Substitutions in a minibinder against an ECF sigma factor

The target is the RNA polymerase sigma-70 factor, ECF subfamily, from Catalinimonas alkaloidigena.

Target sequence: MTAHSTQMTDWLTRIAHQSDRQAFKQLFDLHFHGLHAFALHLVKNREVAEEVVSDVFTKVWVNRATLLQVRDVKAYLYTSVRNQGLNQLALRHHQMQTRTTDLTFDLAADKSLGPERTLLYQEMEQEVQKAIGQLPERCRLIFQMVRQEGFSYKEAAEILGISVKTVDNQLTIATRKLAESLRPYLVQRQLAH

Starting binder sequence: MELIILIRALIAILVSLFPKNEEERRKILDFLDILLYILIEEYKENGMDEESIEEMERKYKDLIEFQDEISGKEYLSDEEIKRFQRIFEKI

This is the structural model for those sequences.
């Protein structure tokens, strides 16, 4: 029944009731890279995407007293970025040529992990993260929302303004492309041993 | 055949990690999705019998359904974890 983890609930309570800047920073750090990637997808401009995400978090801080009334903060943040990004597009005339920038995401921040993680698992993780970064933008975004941020297919579809079937199709495409990228690594590793 | 052995070993490792590594569960599921996809392709390319291929395809379908059913959930019940483990029995 709980939409938020115990840790997330603790952060939100501290932000709303105690104006806790460290809790706010934790919320920001947890979601920034996903929100920035989403904003960049919408506005096709790195600087505007950073502005959109910054504005959303500024509004969260300013309106923090009511933050506990938000049922799902993750969905709220993504919806807010979508609305702000679309508003930025409506206010700005895109006359400039948009350049595609290769962004390197480190969504699996290096954390000291327990002894159950093997060197093989870490190598595979690095290859998969590299492959995720090389996915076409649309399927990468949907993959990140569903698999990494934990949105349901329906939630992702609603936020992106697409069908659930499109979400499913894009996740299938992402899996196929990730497999194509990982398979040569596995072949090479098998031959080396 | 040696690639199949490696892939099955990796799957076994990830399945054993799933119930212990709550923070990594989504990542583990992603890796399993990718590895099962590759395993099915390898079974087909190596001429494995149709019953074996169909069994792997069913595991893949079951994993996809499991991922969708638990999508958006932060916590998994003991029954959900046992259901996951049953998908990978005999792999």
């Amino acid at each position: 029944m709980t939409a938020h983890s115990t840790q997330m609930t603790d952060w939100l309570t501290r932000i709303a009731h105690q104006s806790d800047r460290q809790a706010f920073k934790q919320l920001f750090d947890l979601h920034f890279h996903g929100l920035h990637a989403f904003a960049l997808h919408l506005v096709k401009n790195r600087e505007v995407a950073e502005e959109v995400v910054s504005d959303v978090f500024t509004k969260v801080w300013v309106n923090r007293a009511t933050l506990l009334q938000v049922r799902d903060v993750k969905a709220y943040l993504y919806t807010s970025v979508r609305n702000q990004g679309l508003n930025q597009l409506a206010l700005r005339h895109h006359q400039m040529q948009t350049r595609t920038t290769d962004l390197t995401f480190d969504l699996a921040a290096d954390k000291s992990l327990g002894p159950e993680r093997t060197l093989l698992y870490q190598e595979m993780e690095q290859e998969v993260q590299k492959a995720i970064g090389q996915l076409p933008e649309r399927c990468r975004l949907i993959f990140q929302m569903v698999r990494q941020e934990g949105f349901s297919y329906k939630e992702a579809a609603e936020i992106l303004g697409i069908s659930v079937k499109t979400v499913d199709n894009q996740l299938t495409i992402a899996t196929r492309k990730l497999a194509e990228s990982l398979r040569p690594y596995l072949v090479q590793r098998q031959l080396a041993h | 055949m040696e690639l199949i052995i490696l892939i099955r070993a990796l799957i076994a490792i990830l399945v054993s990690l799933f119930p212990k590594n709550e923070e990594e569960r989504r990542k583990i599921l992603d890796f399993l999705d990718i590895l099962l996809y590759i395993l099915i392709e390898e079974y087909k390319e190596n001429g494995m019998d149709e019953e074996s291929i169909e069994e792997m395809e069913r595991k893949y379908k079951d994993l996809i359904e499991f991922q969708d059913e638990i999508s958006g959930k932060e916590y998994l019940s003991d029954e959900e974890i046992k259901r996951f483990q049953r998908i990978f029995e005999k792999i």

All structures and outcomes described here come from computation, not from experimental measurement.

The first mutant changes R to Q at position 26, in the binder's second helix, and comes out behind the starting design in the prediction. The substitution removes a positive charge, but neither sequence can be placed reliably on the target, so no contacts explain the result. The starting design remains the running best.

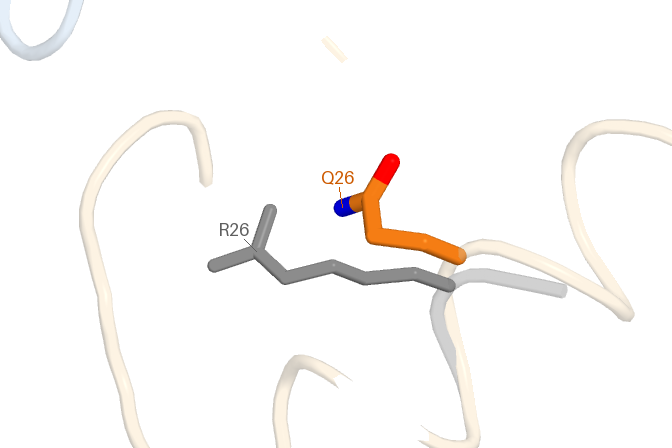
R (gray) to Q (orange) at binder position 26, with the earlier binder overlaid on the mutant's pose and no target residue (blue in other close-ups) near enough to draw. Each close-up shows one of several predicted models, with close polar atoms joined by dashes; the description keeps to bonds found in a majority of the models.

Changing I to E at position 13, in the first helix, puts the mutant ahead in the prediction. The binder now takes up a defined position, with its E13 lying against target R117. A carboxylate complements the positive charge of arginine as a hydrocarbon cannot, which may help to orient the binder. This mutant becomes the running best.

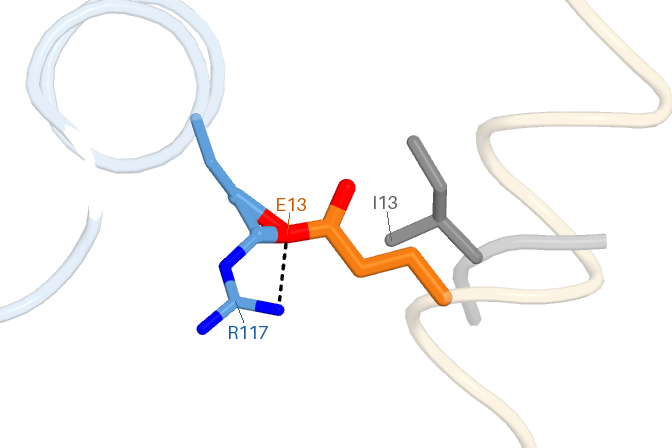
I to E at binder position 13, shown with target R117.

With Y to F at position 37, in the second helix, the design comes out behind in the prediction. Binder Y37 rests on target T175, R176 and A179, whereas F37 meets target F143, R147, L171 and T175 in a different binding arrangement. The two side chains differ only by a hydroxyl, so that polar group may help keep the ring on its partly polar patch. Tyrosine is retained.

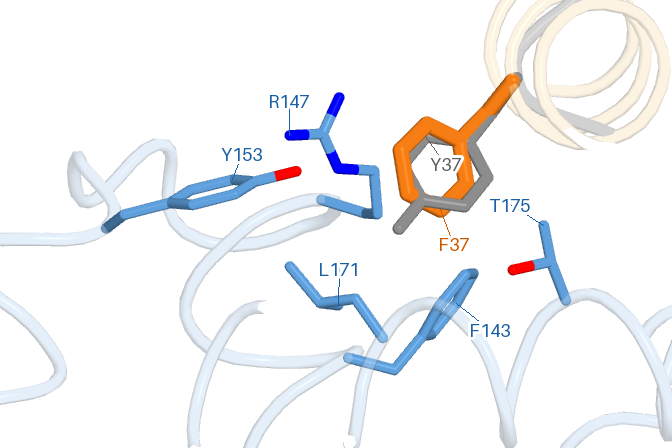
Y to F at binder position 37, with target F143, R147, Y153, L171 and T175 and the earlier binder overlaid on the mutant's pose.

The substitution of I to Y at position 38 leaves the mutant far behind in the prediction. Binder I38, also in the second helix, fits against target A179, L182 and R183, and with tyrosine there the binder has no dependable placement. A long, rigid ring with a polar tip is probably too much for a site that accommodates a compact aliphatic side chain. The running best keeps I38.

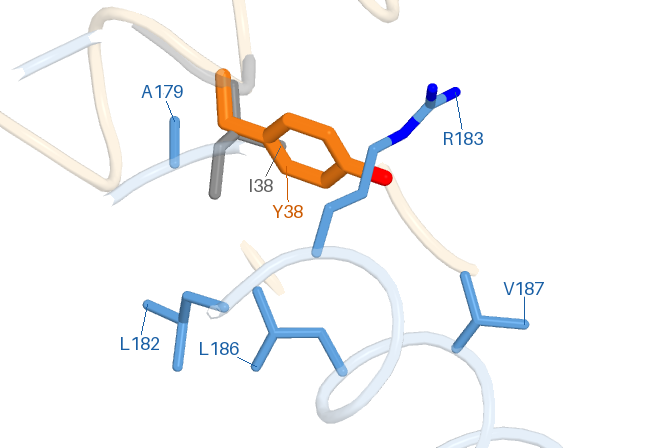
I to Y at binder position 38, overlaid on the earlier design's pose, with target A179, L182, R183, L186 and V187.

In the third helix, Q to D at position 67 comes out behind in the prediction. Binder Q67 only grazes target R147, and the shorter aspartate finds no lasting partner despite its complementary charge. The binder also shifts: its E2 loses a hydrogen bond and packing with target Q190, its L3 trades target L186 for A179 and R183, and its L6 reaches target V187. The cost may lie in this rearrangement more than at position 67 itself. The substitution is dropped.

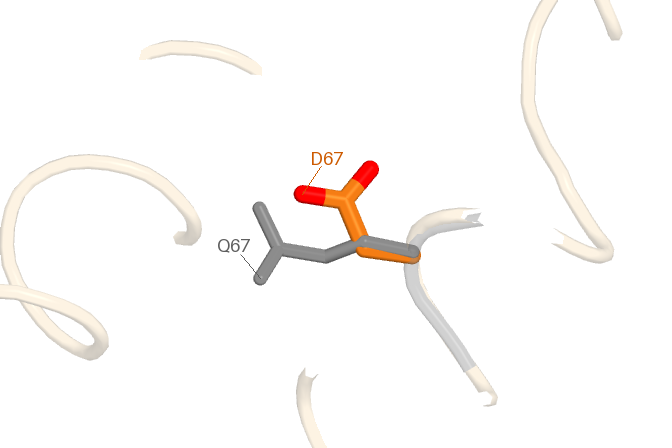
Q to D at binder position 67, with the earlier binder overlaid on the mutant's pose and no target residue near enough to draw.

A mutant with I to S at position 34 falls far behind the running best in the prediction. From the second helix, binder I34 sits among target V128, L178, A179 and L182, a wholly nonpolar cluster. The serine mutant cannot be positioned with confidence, probably because a small polar side chain leaves this hydrophobic site unfilled. Isoleucine stays.

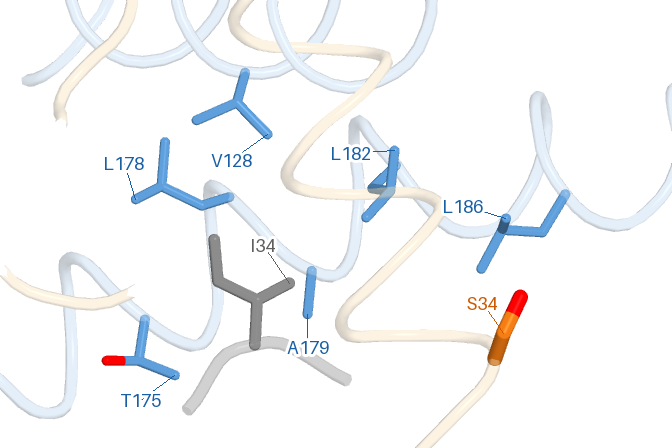
I to S at binder position 34, overlaid on the earlier design's pose, with target V128, T175, L178, A179, L182 and L186.

Changing D to N at position 30, a turn earlier in the same helix, brings the design out ahead in the prediction. Binder D30 forms a salt bridge with target R147. N30 gives this up but stays against the arginine and hydrogen bonds to its backbone, a role that suits an amide, which can donate a hydrogen bond. Elsewhere, binder E13 gains a hydrogen bond to target T118, and binder Q67 settles against target R147. Together these changes appear to outweigh the lost charge pair, and N30 joins E13 in the running best.

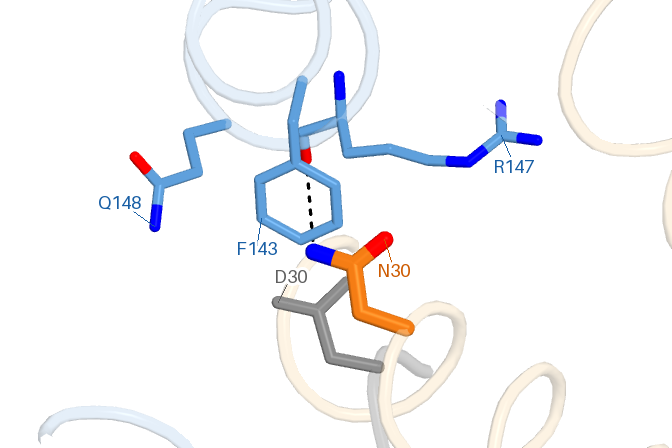
D to N at binder position 30, shown with target F143, R147 and Q148.

The next mutant, D to E at position 33 in the second helix, comes out ahead in the prediction. Both acids form a salt bridge with target R147, but glutamate also touches and hydrogen bonds to target T175. Its extra methylene plausibly supplies the reach for both partners. Binder L3 gains contact with target R183 and V187, and binder R26 gains a hydrogen bond to the backbone of target Q148. In exchange, binder K27 stops packing against target E125, and binder N30 and G72 lose their hydrogen bonds to the target backbone at R147 and G150, respectively. E33 is carried forward.

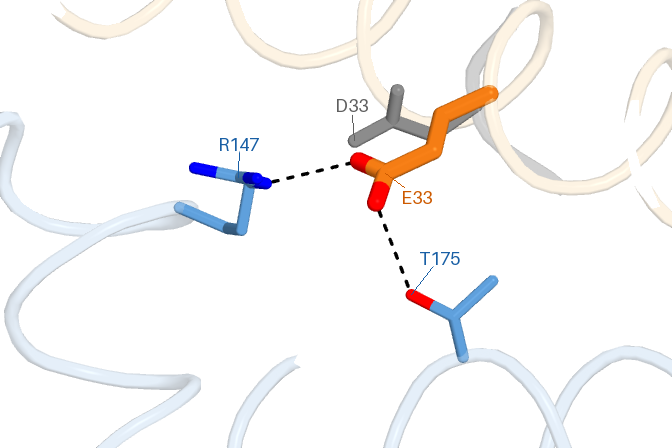
D to E at binder position 33, shown with target R147 and T175.

Combining E to I at position 24, L to F at position 63 and S to A at position 71 gives a mutant that is ahead in the prediction. In the second helix, binder E24 only brushes target L113 and G114, whereas I24 lies against target D106. Removing a negative charge may make that acidic neighbor easier to approach. Position 63, in the third helix, has no consistent target contact with either side chain, and loop position 71 rests on target S152 both before and after. The binder shifts, so that its L3 forms a main-chain hydrogen bond with target L191, its L10 meets target Y121 and its R26 leans on target Q148. Meanwhile, binder E2 leaves target Q190, and binder L3 leaves target R183 and L186. The gain cannot be assigned to any one substitution, and all three enter the running best.

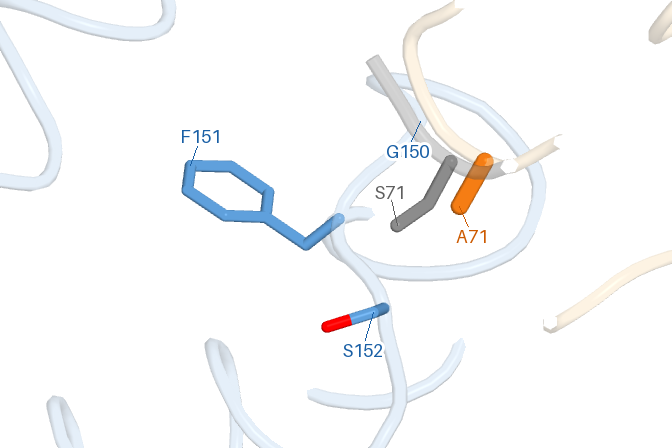
S to A at binder position 71, with target G150, F151 and S152 and the earlier binder overlaid on the mutant's pose.

With I to K at position 5, in the first helix, the mutant comes out about level with the running best in the prediction. Neither side chain engages the target consistently, which probably explains why exchanging a hydrophobic residue for a charged one matters so little. The substitution is not adopted.

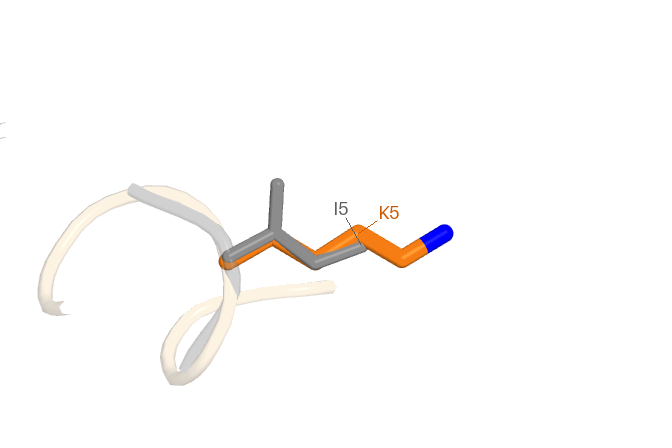
I to K at binder position 5, with no target residue near enough to draw.

At the binder's N terminus, M to T at position 1 finishes roughly even in the prediction. Binder M1 lies against target Q190 and L191, and its backbone hydrogen bonds to target H193. T1 holds none of these contacts, but binder E2 now meets target L191, which may compensate. The running best keeps M1.

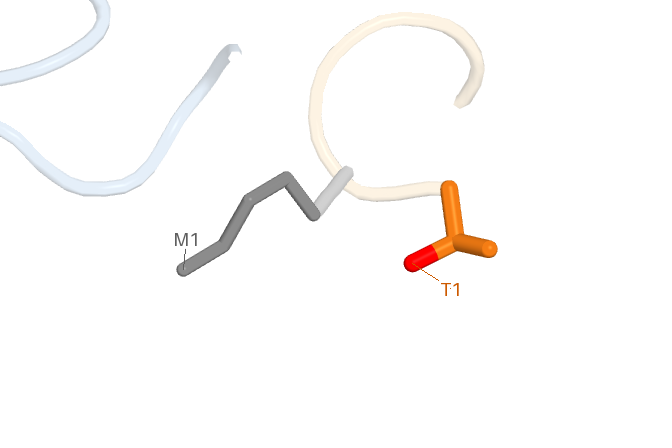
M to T at binder position 1, with the earlier binder overlaid on the mutant's pose and no target residue near enough to draw.

A mutant carrying F to I at position 31, D to S at position 49 and Y to E at position 75 comes out about level in the prediction. In the second helix, binder F31 covers target M124, E125 and V128, and the smaller I31 keeps M124 and E125. Loop positions 49 and 75 make no sustained target contact in either form. Binder I24, R26 and L35 gain contact with target L103, G150 and L186, respectively, possibly offsetting the loss of V128, although the separate effects of the substitutions are unknown. None is carried forward.

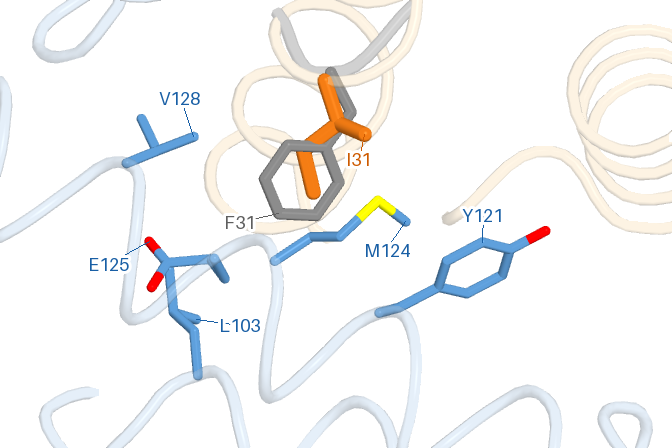
F to I at binder position 31, shown with target L103, Y121, M124, E125 and V128.

Changing I to V at position 28, in the second helix, leaves the design essentially tied in the prediction. Binder I28 makes only glancing contact with target L107, and valine, though smaller, sits more fully against it. This difference seems too minor to matter, and I28 remains.

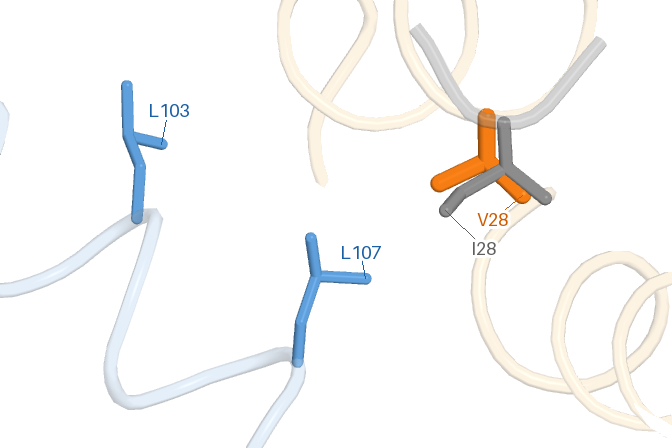
I to V at binder position 28, shown with target L103 and L107.

The substitution of Y to G at position 37 comes out far behind in the prediction. It removes the ring that covers target T175, R176 and A179, and the binder no longer has a well-defined place on the target. Glycine also tends to destabilize helices. Taken with the milder setback from phenylalanine in an earlier background, this suggests that the ring supplies important packing while the hydroxyl helps determine where it sits. Y37 is kept.

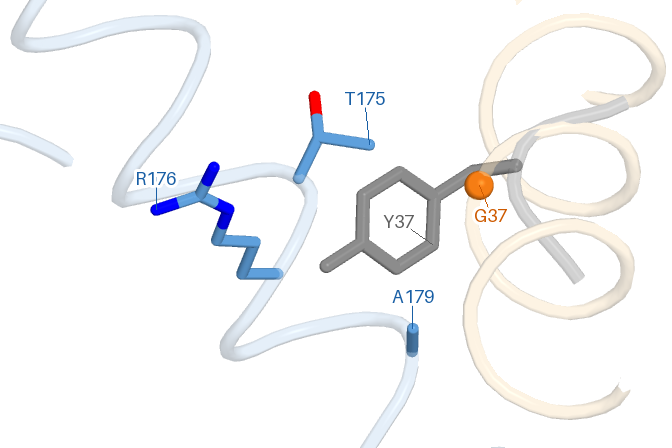
Y to G at binder position 37, shown with target T175, R176 and A179.

With R to M at position 26, the mutant is about level with the running best in the prediction. Binder R26 lies along target Q148 and E149 and hydrogen bonds to the Q148 backbone, while M26 keeps only the packing with Q148. A long uncharged side chain therefore seems sufficient here. Glutamine came out behind at this position, but in a design with no defined placement, so the two cases are hard to compare. The running best is unchanged.

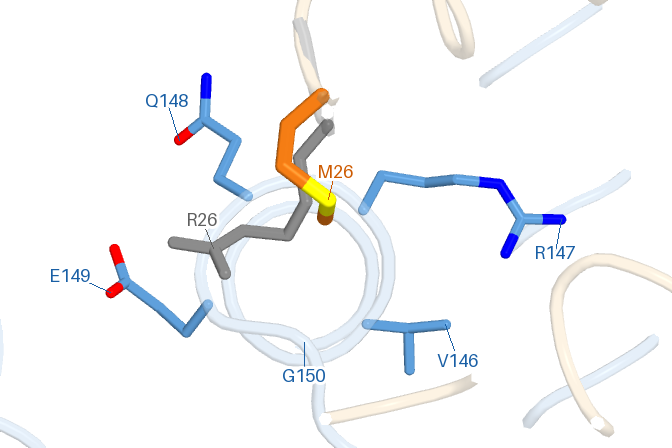
R to M at binder position 26, shown with target V146, R147, Q148, E149 and G150.

The best design overall carries I to E at position 13, E to I at position 24, D to N at position 30, D to E at position 33, L to F at position 63 and S to A at position 71. It comes out far ahead of the starting design in the prediction, and its interface is modelled with confidence.

Final binder sequence: MELIILIRALIAELVSLFPKNEEIRRKILNFLEILLYILIEEYKENGMDEESIEEMERKYKDFIEFQDEIAGKEYLSDEEIKRFQRIFEKI

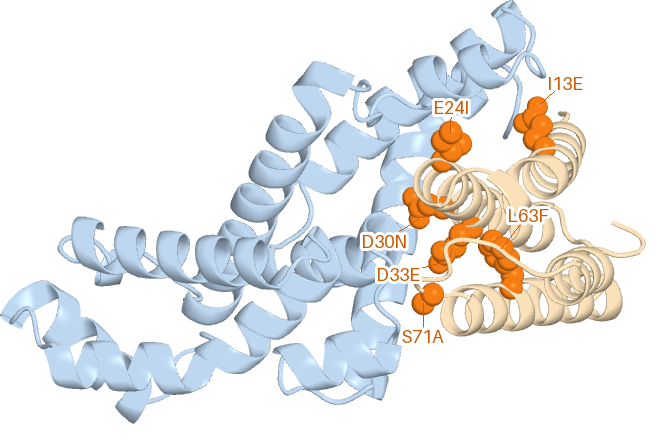
The whole final complex, with the target in pale blue, the binder in pale orange and the side chains that differ from the start as orange spheres.

Against this target, the predictions favor an interface centered on the binder's second helix. Positions 34 and 38 suit aliphatic side chains, with I34 on target V128, L178, A179 and L182, and I38 on target A179 and R183. Position 37 suits tyrosine, lying across target T175, R176 and A179. Binder F31 and L35 extend this nonpolar face over target M124.

Around that core, the predictions favor glutamates that reach target arginines and also form hydrogen bonds. In the final model, binder E13 pairs with target R117 and bonds to Y121, and binder E33 pairs with target R147 and bonds to T175. An acid is not favored beside every arginine, however, since amides fare better than aspartate at binder positions 30 and 67. Binder I24, F63 and A71 are supported only as a set, while positions 1, 5, 26 and 28 tolerate the single substitutions tried in the final background. The predictions weigh most heavily against disturbing the core with a small polar residue at position 34, a bulky aromatic at position 38 or the loss of the side chain at position 37.